Engineer: The target is an HMA domain-containing protein from Bacillota: MICVSCPIKQDFIIEQLEKYEGEDCQFKFVEKKGIKMKFSVNIEDKEKAIAAAKRIIKATEIGSVLYFQVTEE

The starting antibody Fv, with heavy (HC) and light (LC) chains each numbered sequentially, is: VH: QVQLQQSGAEVKKPGESLKISCEASGYNVIYHYIGWVRQMPGKGLEWMGIILLYSGATRYSPPFQGQVTITADRSITTAYLEWSSLKASDTAMYYCARDPWDYDGKEPVPWGQGTLVTVSS VL: DIQMTQSPDSLAVSLGERATINCESSQTLNLKNSKLNQLAWYQQKPGQPPKLLISWASKRASGVPDRFSGSGSGTSFTLTISSLQAEDVAVYYCQQYFRYPLTFGQGTRLEIK

A model of the two together, with the target as the first chain:
């Protein structure tokens, strides 16, 4: 599991990770609580999943200006 | 702890509309994906599509794209399967189920009990 | 789309003996950099909804007896019942959840010999 922490644009973040169909990982939204959004991933290497989540979000116009954290749960 | 409760059996005629429901109950159910599965009499399981209750985002299996509509009402944590015009070939058992992707829920989420739809003239 | 083919279509096994059901996918069910295979096994008894037995190819669902085991990777997967019980008479399905659309195998009917 990985966790994205961001107080705003949460529905946008969830949608970007959910629709991602790359070859490096897939994300499944689990729940959100406060500023934290939890995602299940289909790879064992959580460092790679964290890097992918950051890249996907930052590649968008909205995400490029967000302050957010991605951590392993 | 999460449970899926489906609406009751339906007997319909060809050409009629129908909307069947799957209500999710339990902890954090609005974040669940709910899938619909058809089983025609004496046949195997066919995945029809899936919906995320939180966002209403859907995916369909190609044979069902444009043939049915999957929707949700997240305020009552309910997914729907809808036909605008039923055919006799729509006669089947319809299940809702949580997708098998393992996440925080360590307990298996039971499938819904099924909704038998019978379409005959 | 990923096709799932089970074998055999049906089998009969004596009580207490081993039952083996195979499932083959038309494509691999894991990412290149992952050992996680996105394959599930279900049991369906007459008049009942399917019940999840195995996820991720080998992870037994909660409450499933340990005589049920899953194995395999890539495109070839196996469900094994190590000591068949009378209550195991059912139809068994594999399902891939690696790529949309999700797909089931055609099912395998298991009976007591």

Analyst: All structures and outcomes here are computed predictions, with nothing measured in a lab.

Engineer: The first trial makes HC Tyr31 to Gly, HC Tyr33 to Phe, HC Leu52 to Met and LC Phe98 to Gly. Tyr31 covers the target strand from Phe29 to Lys32, Tyr33 and Leu52 reach target Glu18, and Phe98's backbone bonds to target Gln26.

Analyst: This is predicted to impair binding severely, leaving no reliable pose. Stripping away two aromatic rings may contribute, but the four effects are inseparable.

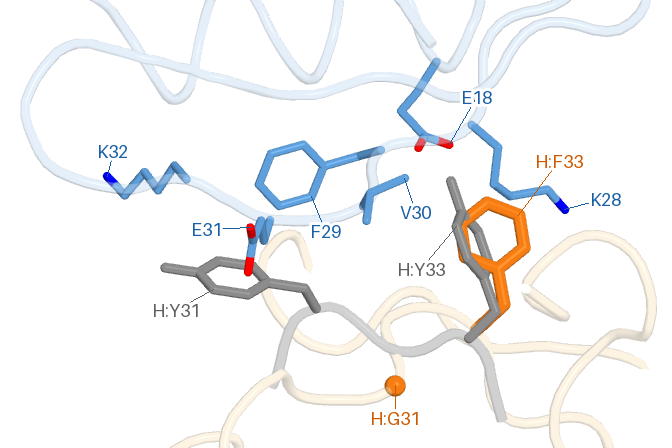
HC Tyr33 to Phe and Tyr31 to Gly near target Glu18 and Phe29, with old side chains gray, new ones orange and target residues blue. Here and below, any dashes link polar atoms that lie close in one sampled model; the text goes by what most predictions agree on, which may be fewer bonds.

Engineer: What about HC Tyr54 to Asp with LC Arg99 to Ser? Tyr54 contacts target Asp11, Ile14, Phe29 and Lys32, while Arg99 grazes target Glu23.

Analyst: The pair is predicted to be strongly deleterious. The antibody cannot be placed with confidence, so contacts don't reveal which substitution matters.

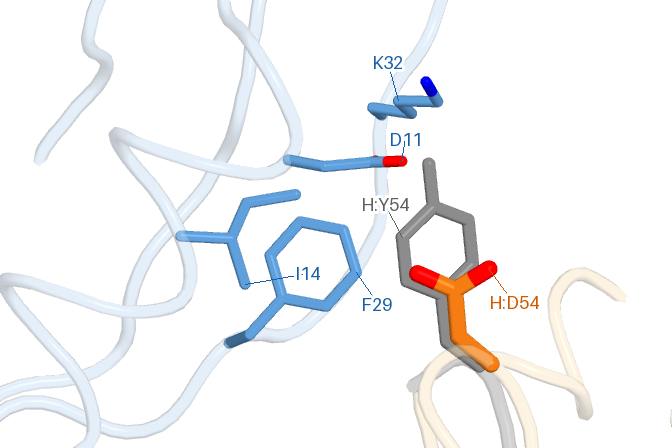
HC Tyr54 to Asp near target Asp11, Ile14 and Lys32.

Engineer: And HC Tyr33 to Asp with HC Trp101 to His? Tyr33 hydrogen-bonds to target Glu18, and Trp101 spans target Gln26, Lys28 and Ser40 through Asn42.

Analyst: They are predicted to impair binding greatly, with no dependable pose. Aspartate may repel Glu18, and histidine offers less surface than tryptophan.

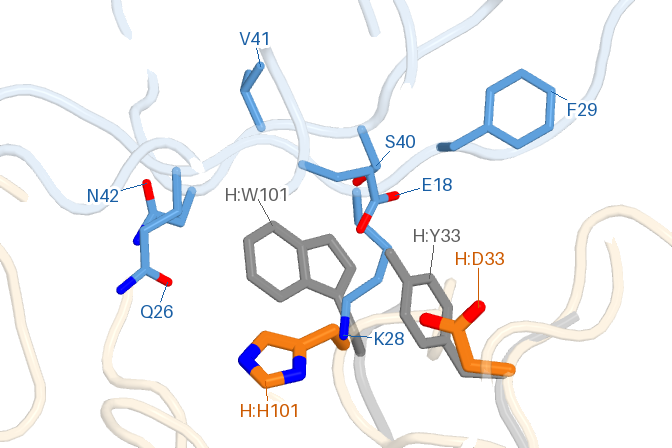
HC Trp101 to His and Tyr33 to Asp near target Glu18, Lys28 and Ser40.

Engineer: Next are HC Tyr27 to Val and HC Tyr31 to Phe. Tyr27 brushes target Glu31, and Tyr31 hydrogen-bonds to target Lys32's backbone.

Analyst: That is predicted to be neutral, so the start remains the current lead. Val27 makes no stable contact. Phe31 loses the bond but still covers the strand, suggesting the ring matters more than its hydroxyl.

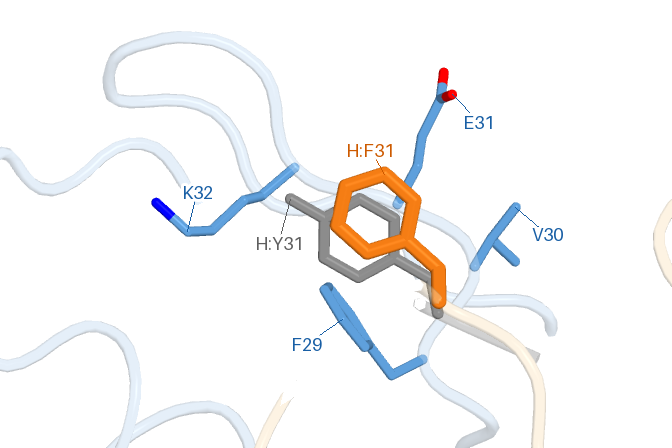
HC Tyr31 to Phe beside target Phe29 through Lys32.

Engineer: Take HC Tyr33 to Val, HC Tyr54 to Pro, HC Trp101 to Asp and LC Phe98 to Trp. The originals' partners include target Glu18, Ile14, Ser40 and Gln26, respectively.

Analyst: Binding is predicted to be badly impaired, and the pose is uncertain. Removing three interface rings at once probably sacrifices too much packing.

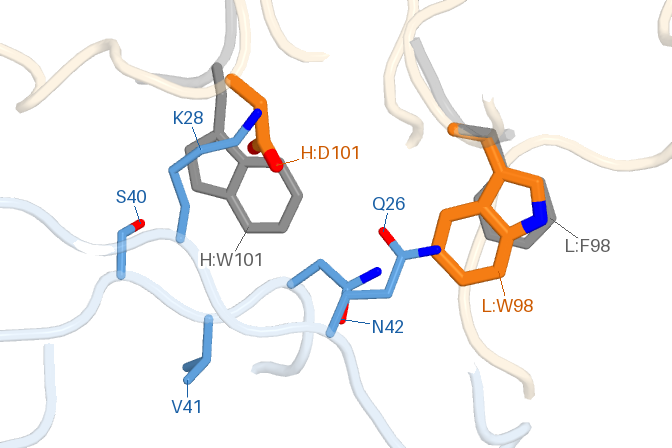
HC Trp101 to Asp and LC Phe98 to Trp near target Gln26, Lys28 and Asn42.

Engineer: How about HC Tyr31 to Met and LC Leu36 to Trp? Tyr31 lies along the target strand, and Leu36 against the target loop from Asn42 to Glu44.

Analyst: This is predicted to be highly deleterious, with no trustworthy pose. Flexible methionine may replace a flat ring poorly, or tryptophan may crowd the loop.

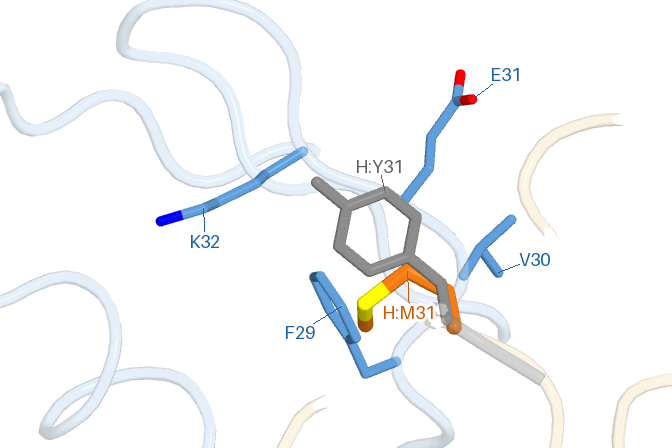
HC Tyr31 to Met beside target Phe29 through Lys32.

Engineer: What of HC Tyr33 to Arg and HC Ser55 to Thr? Tyr33 touches target Glu18 and Lys28, while Ser55 has no regular partner.

Analyst: Together they are predicted to improve binding greatly, and this becomes the current lead. Arg33 forms a salt bridge with Glu18 and bonds to target Phe29's backbone, plausibly outweighing the nearby positive Lys28. Thr55 meets target Asp11 and may also help.

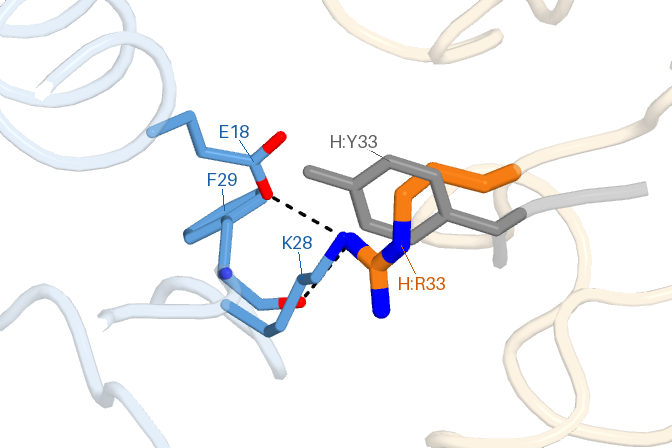
HC Tyr33 to Arg near target Glu18, Lys28 and Phe29.

Engineer: Then HC Asp102 to Asn and LC Leu31 to Phe? Asp102 lacks stable contacts, and Leu31 rests against target Glu23, Cys25 and Asn42.

Analyst: These are predicted to impair binding. Phe31 adds target Asp24 and Gln26, but LC Phe98's packing against Gln26 disappears, as does HC Asp99's salt bridge to target Lys28. The larger ring may displace its neighbours.

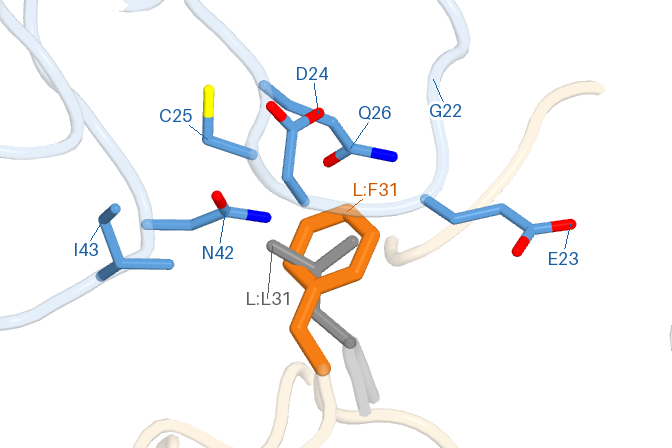
LC Leu31 to Phe near target Glu23, Cys25 and Asn42.

Engineer: Consider HC Leu52 to Phe, HC Asp99 to Ser, LC Leu36 to Phe and LC Arg99 to Lys. In order, the originals contact target Phe29, Lys28, Asn42 and the Glu21 to Glu23 loop.

Analyst: The set is predicted to be strongly deleterious. Both phenylalanines widen their contacts, but Ser99 and Lys99 disengage. Extra packing perhaps cannot repay the lost polar bonds.

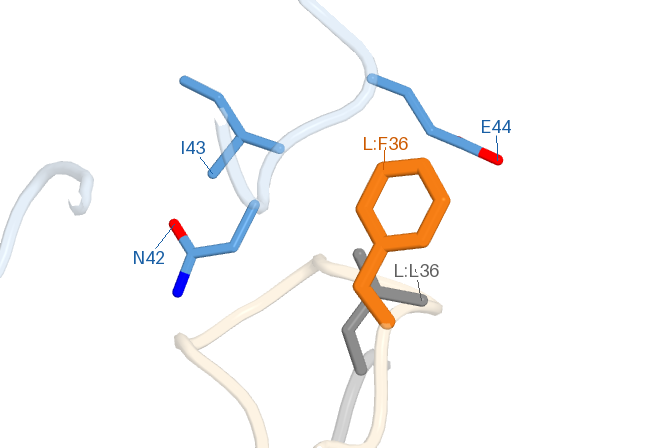
LC Leu36 to Phe beside target Asn42, Ile43 and Glu44.

Engineer: What about HC Tyr103 to Arg and LC Leu102 to Trp? Neither original steadily touches the target in the current lead.

Analyst: The pair is predicted to be beneficial, and both carry forward. Arg103 bonds to target Val41's backbone despite the nearby positive Lys46, while Trp102 grazes target Lys28, which loses its bridge to HC Asp99. Either new contact could explain the gain.

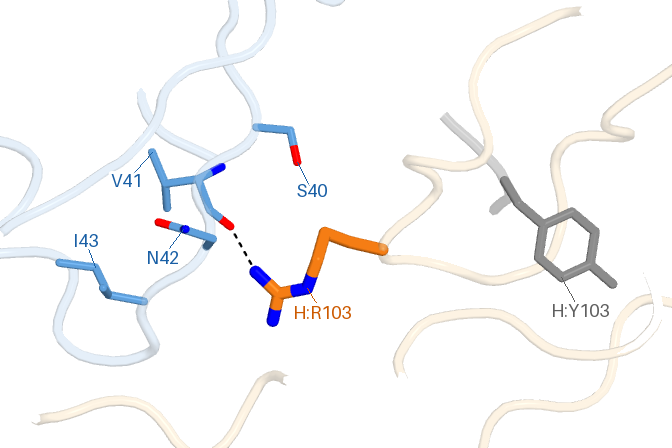
HC Tyr103 to Arg near target Ser40 through Ile43.

Engineer: And LC Leu31 to Tyr with LC Gln38 to His? Leu31 contacts target Glu23, Cys25 and Asn42, and Gln38 hydrogen-bonds to target Gln26 and Asn42.

Analyst: They are predicted to impair binding sharply. Tyr31 gains bonds to Cys25 and Gln26, but His38 keeps only Asn42, and LC Ser34 loses its bond to Asn42's backbone. Added bulk may disturb this polar network.

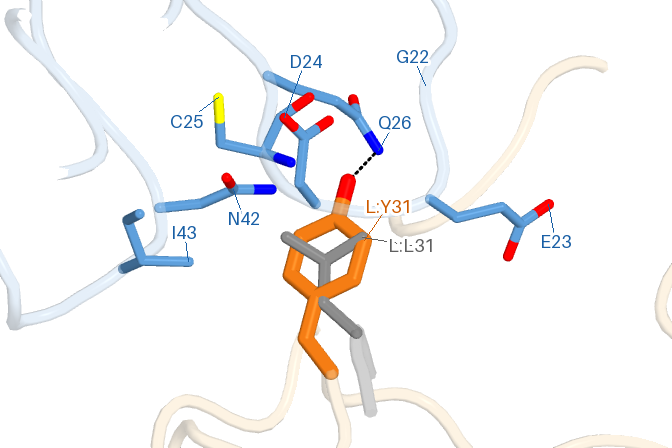
LC Leu31 to Tyr near target Cys25, Gln26 and Asn42.

Engineer: Now HC Tyr54 to Asp comes with HC Thr55 to Ile. Both originals touch target Ile14, and Tyr54 also reaches target Phe29 and Lys32.

Analyst: Binding is predicted to be about unchanged, so neither is kept. Asp54 bridges to Lys32 but approaches the negative target Asp11, while Ile55 covers target Asp11, Ile14 and Glu15. These gains may offset the missing ring.

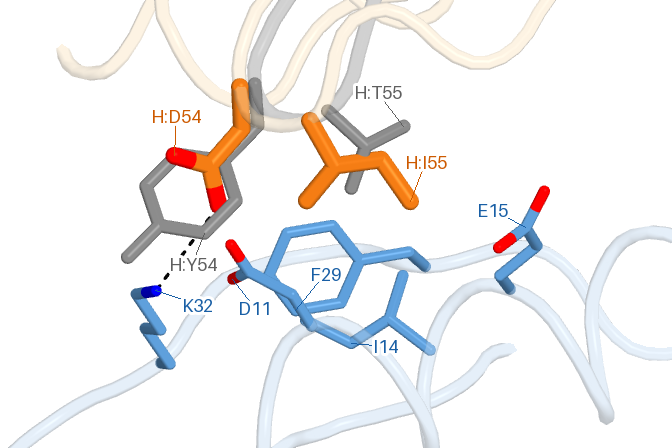
HC Tyr54 to Asp and Thr55 to Ile near target Asp11, Ile14 and Lys32.

Engineer: How do HC Arg59 to Ala and HC Arg103 to His fare? Arg59 bridges to target Glu21, and Arg103 bonds to target Val41.

Analyst: They are predicted to be neutral, and the current lead stands. Both positions lose contact, but HC Asp99 regains target Lys28, possibly compensating.

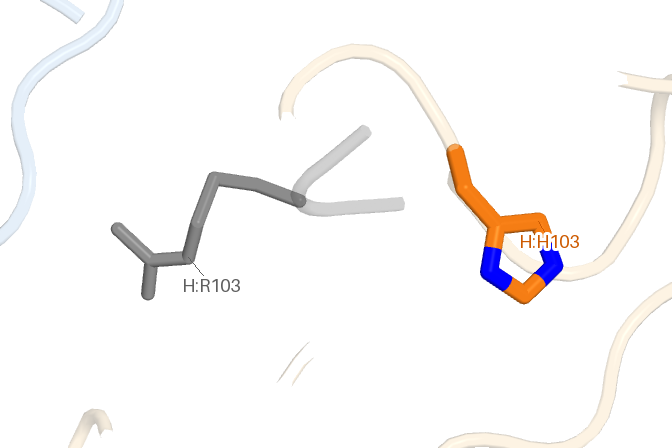
HC Arg103 to His, with no target residue near enough to draw.

Engineer: Next come HC His32 to Phe, HC Ala57 to Tyr, LC Leu31 to Pro and LC Gln38 to Asn. The HC originals have no steady partners, while the LC pair contacts target Glu23, Cys25, Gln26 and Asn42.

Analyst: This is predicted to improve binding, and all four join the current lead. Tyr57 lies along the target helix at Glu15, Glu18 and Lys19. Pro31 meets target Cys25, Asn42 and Ile43, Asn38 preserves glutamine's hydrogen bonds, and Phe32 stays unengaged. Helix coverage and compact LC residues may both help, though neither is isolated.

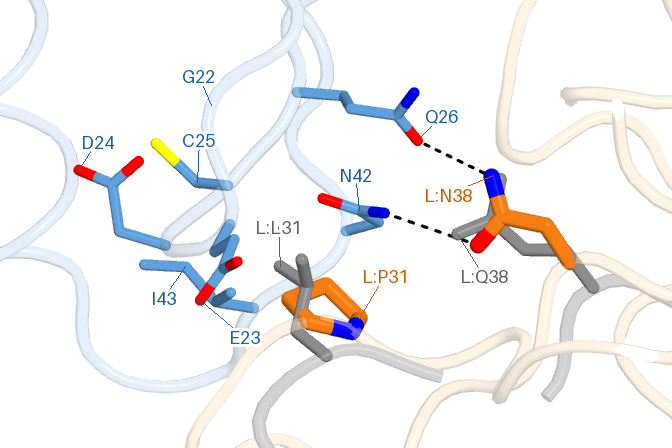
LC Leu31 to Pro and Gln38 to Asn near target Cys25, Gln26 and Asn42.

Engineer: What about HC Tyr31 to Val and HC Trp101 to Val? Their rings cover the target strands around Val30 and Ser40.

Analyst: This is predicted to be severely deleterious, and no credible pose emerges. Valine is probably too small to cover those surfaces.

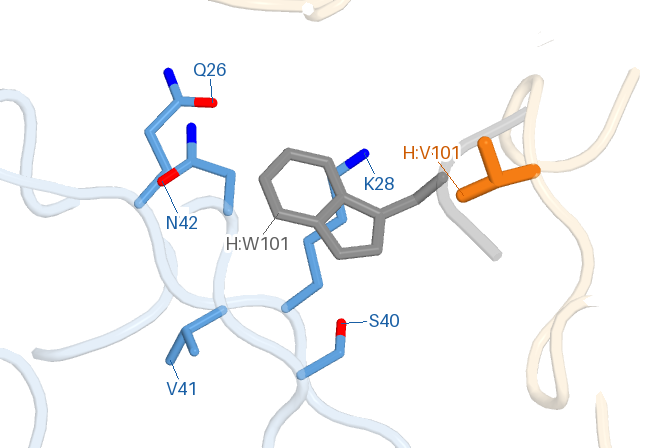
HC Trp101 to Val near target Lys28, Ser40 and Asn42.

Engineer: And HC Tyr31 to Arg with LC Tyr100 to Asp? Tyr31 spans target Phe29 through Lys32, and Tyr100 leans on target Glu21.

Analyst: They are predicted to impair binding heavily. Arg31 retains only target Val30, and Asp100 bonds to Glu21 through its backbone but brings like charges together. Lost packing and repulsion are both plausible causes.

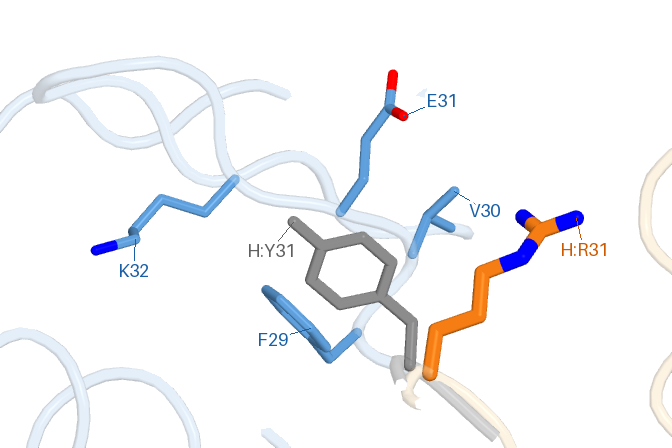
HC Tyr31 to Arg beside target Phe29 through Lys32.

Engineer: Which design is best overall?

Analyst: It carries HC Phe32, Arg33, Thr55, Tyr57 and Arg103 with LC Pro31, Asn38 and Trp102, and is predicted to bind far better than the start: VH: QVQLQQSGAEVKKPGESLKISCEASGYNVIYFRIGWVRQMPGKGLEWMGIILLYTGYTRYSPPFQGQVTITADRSITTAYLEWSSLKASDTAMYYCARDPWDRDGKEPVPWGQGTLVTVSS VL: DIQMTQSPDSLAVSLGERATINCESSQTLNPKNSKLNNLAWYQQKPGQPPKLLISWASKRASGVPDRFSGSGSGTSFTLTISSLQAEDVAVYYCQQYFRYPWTFGQGTRLEIK

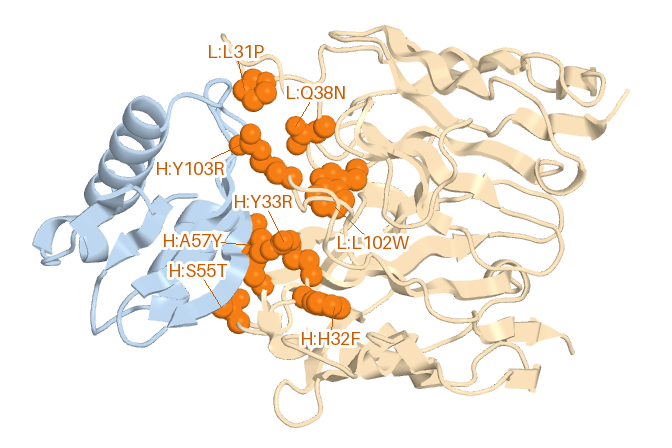
The final complex, with target pale blue, binder pale orange and substituted side chains as orange spheres.

Engineer: What does this target want from a binder?

Analyst: The predictions favor aromatic rings over its strands, with Tyr or Phe at HC 31 and Trp at HC 101. Along its largely acidic helix, they favor HC Arg33 paired with target Glu18, plus packing from HC 55 and 57. Near target Gln26 and Asn42, they prefer a compact LC 31 and an amide at LC 38, and every improved design retains LC Arg99. HC 54, 59 and 103 tolerate change in some combinations.

They disfavor aromatics at LC 31 or 36 and aspartate facing target Glu18 or Glu21, and more contacts alone are no guarantee of a gain. Because every trial combines substitutions, these single-position preferences remain inferences.